The target was a mannosyl-glycoprotein endo-beta-N-acetylglucosamidase-like domain-containing protein from Prevotellaceae.

Target sequence: MIPQKAINDRSFLHPEILEFPPQYVIEGEVDDNGEELTIENLYKTLEEYGVLFKKIVVAQAILETGNFSSHVCLTHHNLFGLRHPSDGSYYEFNNWKESVKAYRDDVQYKYNSGDYYLFLRRIGYAEDPRYVSKVRIIADRLPWKI

Starting antibody Fv, numbered sequentially along each chain: VH: QVQLQESGPGLVKPSETLSLTCTVSGFPLDFQNWHWVRQAPGKGLEWLGVIYVLNMAFYNTPFTSRLTISVDTSKNQFSLKLSSVTAADTAVYYCARLSVTRGDHWGQGTLVTVSS VL: EIVLTQSPDFQSVTPKEKVTITCRASQSISKFLHWYQQKPDQSPKLLIKHASTLLSGIPSRFSGSGSGTDFTLTINSLEAEDAATYYCQQIYDNPYTFGQGTKLEIK

Here is the predicted structure of the unmutated complex.
């Protein structure tokens, strides 16, 4: 018998929030293929790559990069502050979408079930003890339901 | 069409708190990087800090203990408070939306004089 | 913190001549440098982003170059309206510091 995992609600792709309103367009870097780093394009990329809890993950990227303004974002294309375990240096990516893939493959794959904020605390995602509360504040202001 | 306008007292006594508000029209505050920059008379531009979401700001090193930048999204305003001011804090204060893609937007600037 | 040093501090220039202003960073900032123009009693105005990208509406006589630590703003065929103070700013890392400025005057 195949183990059952929590079922992701994919119907949220269709609801009344089909596009990010113009007033929420945030300027960011352009990737090597000309696709601009924006909150809307990040959300769409998370969906394409099968990332769960897209609203929360967008909020993490905003917090980690100072709203896409940090040099780690601009030089390393690293949206999530991902670091090498061996020396703590930041990973460098060819473009911002590769950092999304790294988040999915190196962080989110550890998620099994339950509250994602508790998951982030449990794995010690960041040293800041207020990290999860900051992410929640940002996520609550984003236009999507999930 | 985006407009920023600084407001607040033009005169502040030494040791008190300088408080300024930037009112933004034509654009929402959410998920933008809002800056404060000042310019002492006859001097160059000095970057003070930025806020990009509620309570998440970065400050220039000399100001980390004295400066607070905050946002009031219901009024579409962001604010600066600078405590324990001296005559060295006399300057024109600018609020700005500094953007790499859509250009920059600046307020007109407001002179704040710190004097007894 | 990253210090930006502009050169020269002041320059008096004849119209239609070429002007070059430099900005040197205390460490590599890749291409993450902006150039601003500030006319007397006005707010600053962004001319060039990311070292070399001219903003829409800025005359083509303005150009920027450089990467790493050494950056140049060039005005080809100076116009009288270009009399202003010019600032570089790095957006590589907080704090996003400005250079000390370069004042251009027309002879």

Every structure and binding effect described here was predicted by computation, not measured.

## Round 1: heavy N33S and V100K

The pair heavy N33S and V100K was predicted to come out behind the starting design, which served as the first baseline. One substitution shortened a polar side chain in CDR-H1, and the other replaced a compact hydrophobic residue in CDR-H3 with a long, positively charged one. Neither design could be placed reliably on the target, so there were no contacts to explain the difference. Both substitutions were dropped.

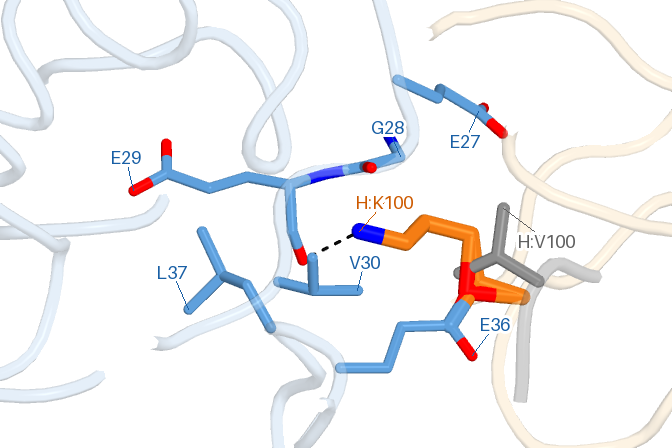
Heavy V100K near target E27, E29 and E36, with the old binder laid onto the new pose; close-ups show the old side chain in gray, the new one in orange and target residues in blue. Only one of the repeated predictions is pictured each time, with dashes for its possible hydrogen bonds; only those that persist from model to model count as bonds in the text.

## Round 2: heavy Y52P

Heavy Y52P, when modelled in the baseline, seemed unfavorable to binding. Proline removed an aromatic ring and a backbone hydrogen-bond donor from CDR-H2, and may have restricted the shape of the loop. With the binding mode uncertain before and after, this remained an inference from general chemistry. Heavy Y52 stayed.

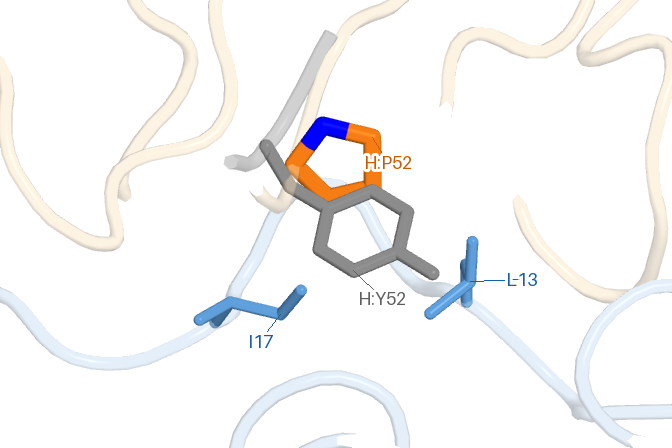
Heavy Y52P near target L13 and I17, with the old binder superimposed on the new pose.

## Round 3: heavy P28T and F31L

The mutant carrying heavy P28T and F31L was classed as affinity-reducing in the prediction. Both substitutions lay in CDR-H1, where threonine lifted the backbone constraint of proline and leucine replaced an aromatic ring with a smaller, branched group. The antibody still had no dependable position on the target, and the loss could not be assigned to either change. The baseline stood.

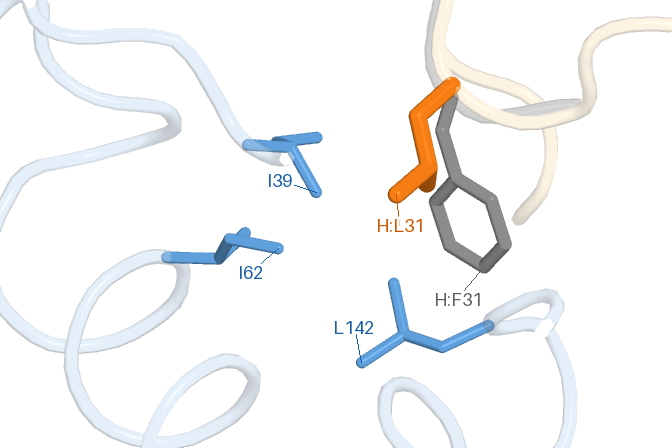
Heavy F31L near target I39, I62 and L142, with the old binder laid onto the new pose.

## Round 4: heavy F31L and T101K

If tested, heavy F31L with T101K would be expected to trail the baseline. This time the CDR-H1 leucine came with an added positive charge in CDR-H3, and again no trustworthy contacts emerged. Both variants containing heavy L31 had lost ground, which suggested a preference for phenylalanine, although the leucine was never tried alone. Neither substitution was kept.

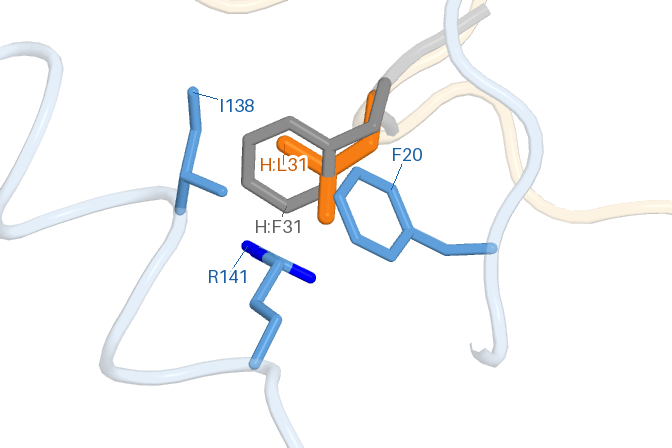
Heavy F31L near target F20, I138 and R141, with the old binder overlaid on the new pose.

## Round 5: heavy Y52G

Placed in the baseline, heavy Y52G appeared to weaken predicted binding. Glycine removed the side chain and allowed CDR-H2 more freedom, whereas proline had constrained it. That such opposite replacements both fared worse pointed to the missing tyrosine as the common cause, though the complex remained too uncertain to confirm it. The starting design remained the baseline.

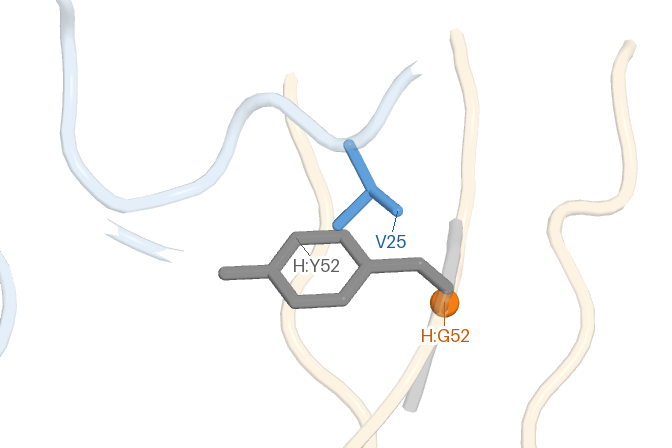
Heavy Y52G near target V25, with the old binder laid onto the new pose.

## Round 6: light F32L

The light F32L mutant was computed to be strongly affinity-enhancing. For the first time the antibody took up a well-defined position, with light L32 in CDR-L1 packed against target H71, L74 and T75.

Those helical residues offered an imidazole ring, an aliphatic side chain and a threonine methyl group, all reasonable partners for leucine. The bulkier, more rigid phenylalanine may have kept the antibody from seating there, although no reliable earlier structure was available to show a clash. As the only change, light F32L accounted for the large gain, and this variant became the baseline.

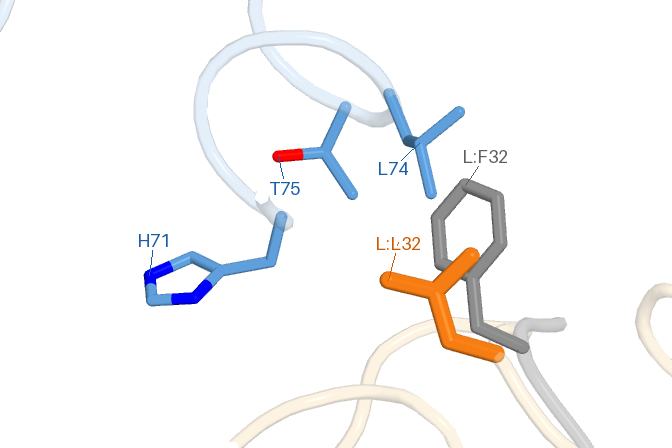
Light F32L beside target H71, L74 and T75.

## Round 7: heavy V100D and T101H

Heavy V100D with T101H was predicted to finish about level with the baseline. In CDR-H3, heavy V100 had rested against target S69 and L74, while the aspartate only grazed target E27. Its neighbor went the other way: heavy T101 had hardly reached target E36, but the histidine hydrogen-bonded to it. Heavy P28 and F31 also picked up packing against target Q23 and Y24, respectively.

The new contacts may have offset the loss of the valine's hydrophobic fit. With no clear net benefit, the pair was not carried forward.

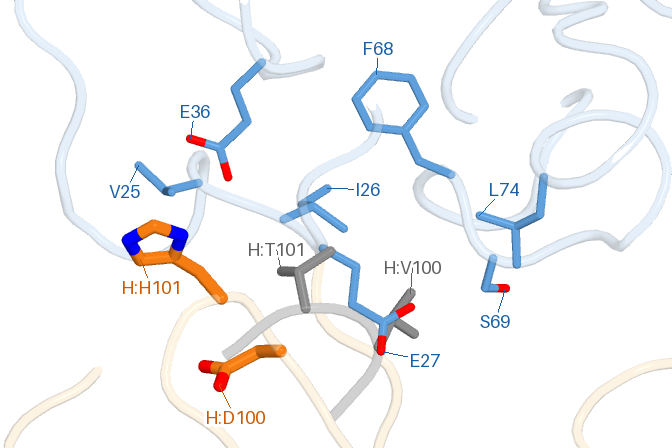
Heavy V100D and T101H with target E27, E36, S69 and L74.

## Round 8: heavy Q32S and light L32F

In the model, heavy Q32S together with light L32F seemed highly unfavorable to binding. Heavy Q32 in CDR-H1 had made a backbone hydrogen bond to target N67, and light L32 had lain against target H71, L74 and T75. After the substitutions, the antibody no longer had a reliable placement.

The returning phenylalanine was the likelier cause, since round 6 had isolated the opposite change and serine could in principle preserve a backbone bond. A contribution from heavy Q32S could not be excluded. The baseline kept both its residues.

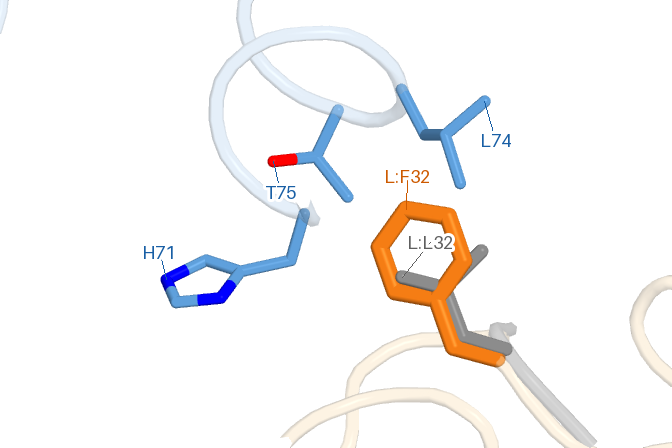
Light L32F near target H71, L74 and T75, with the variant laid onto the earlier design's pose.

## Round 9: light Y92H and N94Y

The prediction classed the mutant with light Y92H and N94Y as affinity-enhancing. In CDR-L3, light H92 preserved the tyrosine's packing and backbone hydrogen bond with target H71, suggesting that either ring could serve. Light N94 had made no lasting contact, and its replacement only brushed target S69.

Elsewhere, heavy P28, D30 and F31 all gained packing against target Q23. A subtle adjustment across the interface may therefore have helped, but the local contacts explained little and neither substitution could be credited alone. Both entered the baseline.

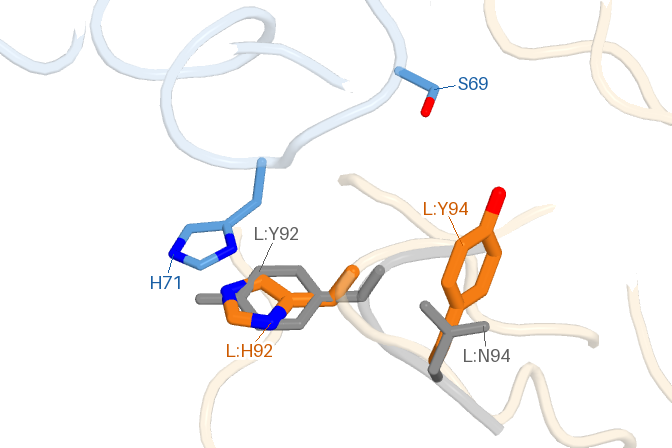
Light Y92H and N94Y beside target S69 and H71.

## Round 10: heavy F58N and light H92Y

If tested, heavy F58N with light H92Y would be expected to come out ahead of the baseline. Heavy position 58, in CDR-H2, had no persistent target contact with either side chain. The restored light Y92 kept the packing and backbone hydrogen bond with target H71 and added a further hydrogen bond to it. Meanwhile, light D93 lost its hydrogen bond to that histidine, and heavy D30 and F31 lost their packing against target Q23.

The tyrosine's added bond may have helped, but the same residue had not shown it before round 9. An indirect benefit from the smaller, polar heavy N58 was also possible. The pair was carried forward as the new baseline.

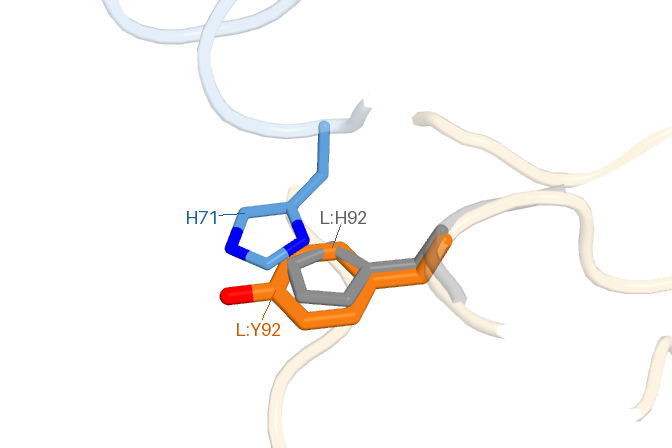
Light H92Y beside target H71, with the old binder superimposed on the new pose.

## Round 11: heavy P28S

Heavy P28S, introduced into this baseline, appeared detrimental to predicted binding. Neither proline nor serine held a steady contact with the target in this comparison, yet the antibody shifted position. Direct contacts did not explain the loss. Proline may have braced CDR-H1 in a useful shape, a reading also compatible with the threonine-containing variant of round 3. Heavy P28 was retained.

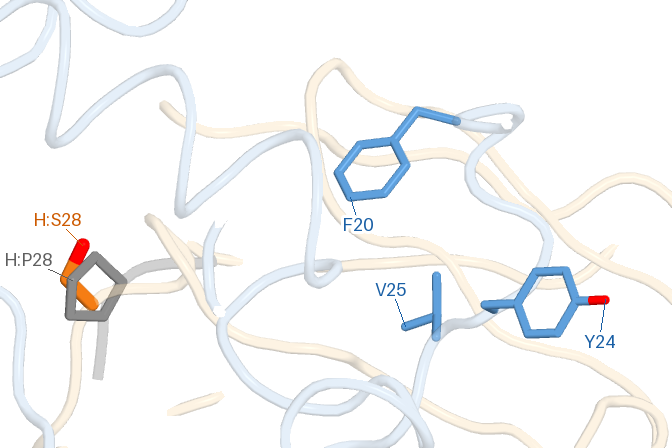
Heavy P28S with target F20, Y24 and V25.

## Round 12: heavy D30I and N55V

The mutant combining heavy D30I and N55V was computed to be strongly affinity-reducing. Neither original polar residue had consistently touched the target. Heavy I30 in CDR-H1 now packed against target R141, and heavy V55 in CDR-H2 made glancing contact with target I137 and R141.

The antibody moved, gaining a backbone hydrogen bond from heavy F31 to target N67, along with packing of heavy Y52 against target N67 and heavy M56 against target K134. However, heavy N33 lost its hydrogen bond to target S69, and heavy V53 left target I62 and G66. The added hydrophobic groups seemed to have favored peripheral contacts at the expense of central ones. Both were discarded.

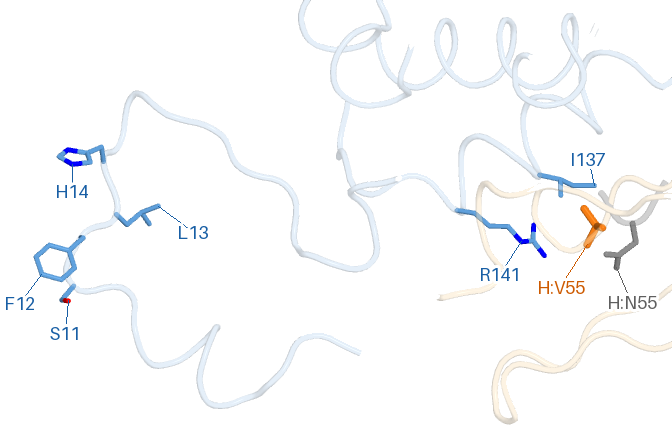
Heavy N55V near target F12, L13, I137 and R141.

## Round 13: heavy N55S and A57N

Heavy N55S with A57N was predicted to fall far behind the baseline. Neither CDR-H2 position had been in steady contact with the target, yet the variant could no longer be placed with confidence. The contacts offered no explanation. Asparagine often supports turns and alanine fits tight spaces, so either change might have disturbed the loop presenting heavy V53 and L54. The baseline was unchanged.

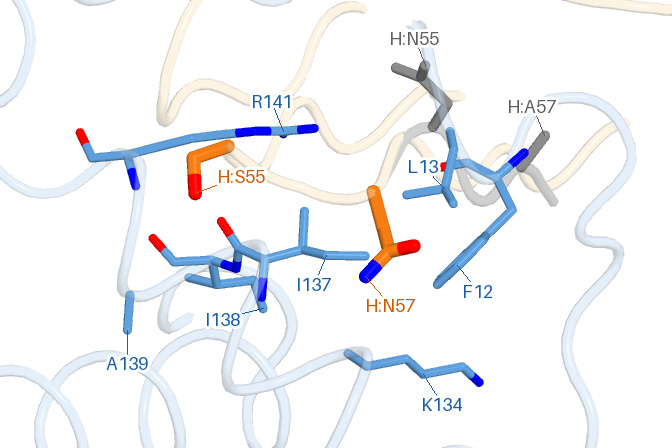
Heavy N55S and A57N near target K134, I137, I138 and R141, with the variant laid onto the earlier design's pose.

## Round 14: heavy L54I and light S30L

Modelled together, heavy L54I and light S30L seemed unfavorable to binding. Heavy L54 in CDR-H2 had packed along a target helix at K134, I137 and I138, whereas isoleucine only skimmed target I137 and R141. In CDR-L1, light L30 turned the serine's marginal contact with target T75 into packing.

As the antibody shifted, heavy F31 gained a backbone hydrogen bond to target N67 and packing against target I138, and heavy M56 met target K134. Heavy N33 lost its hydrogen bonds to target S69 and the G66 backbone, and heavy V53 lost target I62. Isoleucine branches closer to the backbone than leucine and may have fitted the helix poorly, though its effect was not isolated. Neither substitution was adopted.

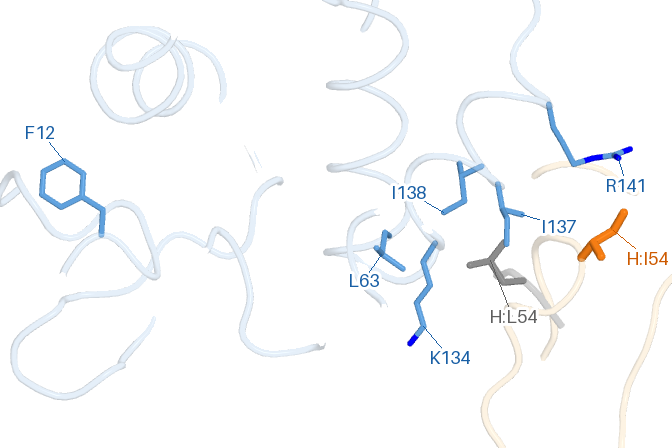
Heavy L54I with target K134, I137, I138 and R141.

## Round 15: heavy F31W and V53S

For the mutant with heavy F31W and V53S, the predicted classification was strongly affinity-reducing. Heavy F31 had packed against target I39, I62, R141 and L142. Tryptophan kept those partners, reached target F20 and I138, and added a backbone hydrogen bond to target N67. Heavy V53 had nestled among target I62, L63, G66 and I138, while serine instead made a backbone hydrogen bond to target R141.

In the shifted complex, heavy Y52 gained packing against target I62 and N67, heavy L54 traded target K134 and I137 for R141, and heavy N33 lost its bond to target S69. Serine was plausibly too small and polar for the valine's hydrophobic site, but the larger tryptophan could also have displaced the loops. Both were left out.

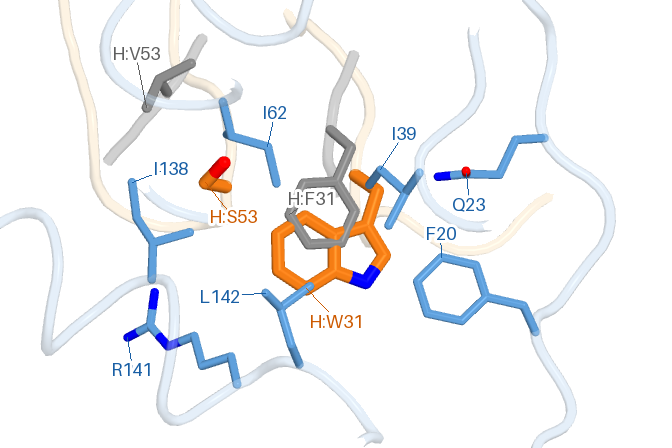
Heavy F31W and V53S with target F20, I39, I62, I138, R141 and L142.

## The resulting design and the target's preferences

The best design overall was the round 10 baseline, predicted to bind far better than the start and with a confidently modelled interface. It carried light F32L, light N94Y and heavy F58N, light position 92 having returned to tyrosine.

Final sequence: VH: QVQLQESGPGLVKPSETLSLTCTVSGFPLDFQNWHWVRQAPGKGLEWLGVIYVLNMANYNTPFTSRLTISVDTSKNQFSLKLSSVTAADTAVYYCARLSVTRGDHWGQGTLVTVSS VL: EIVLTQSPDFQSVTPKEKVTITCRASQSISKLLHWYQQKPDQSPKLLIKHASTLLSGIPSRFSGSGSGTDFTLTINSLEAEDAATYYCQQIYDYPYTFGQGTKLEIK

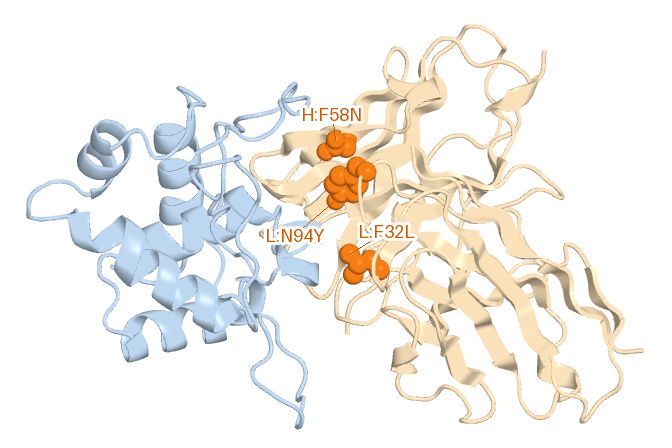
The whole final complex, with the target in pale blue, the binder in pale orange and side chains that differ from the start as orange spheres.

The predictions most clearly favored leucine over phenylalanine at light position 32, against target H71, L74 and T75. Around it, the favored interface had an aromatic light Y92 packing and hydrogen-bonding with target H71, and a compact heavy V100 against target S69 and L74, although aspartate was tolerated there alongside heavy H101. Positively charged heavy R102 formed a salt bridge with target E36, but was never varied.

On the target's hydrophobic patch, the predictions favored closely fitting nonpolar side chains: heavy F31 against target I39, I62, R141 and L142, heavy V53 against target I62, L63, G66 and I138, and heavy L54 along target K134, I137 and I138. At the adjoining target loop, they favored aromatic heavy Y52 over G66 and the amide of heavy N33 hydrogen-bonding to target N67, S69 and the G66 backbone. Most of these preferences rested on modelled contacts and paired substitutions.

The predictions disfavored serine for heavy P28, proline or glycine for heavy Y52, and both pairs that altered heavy N55, so residues without steady contacts were not necessarily free to change. They also disfavored shifts that added contacts elsewhere while pulling heavy N33 from target S69 and heavy V53 from target I62.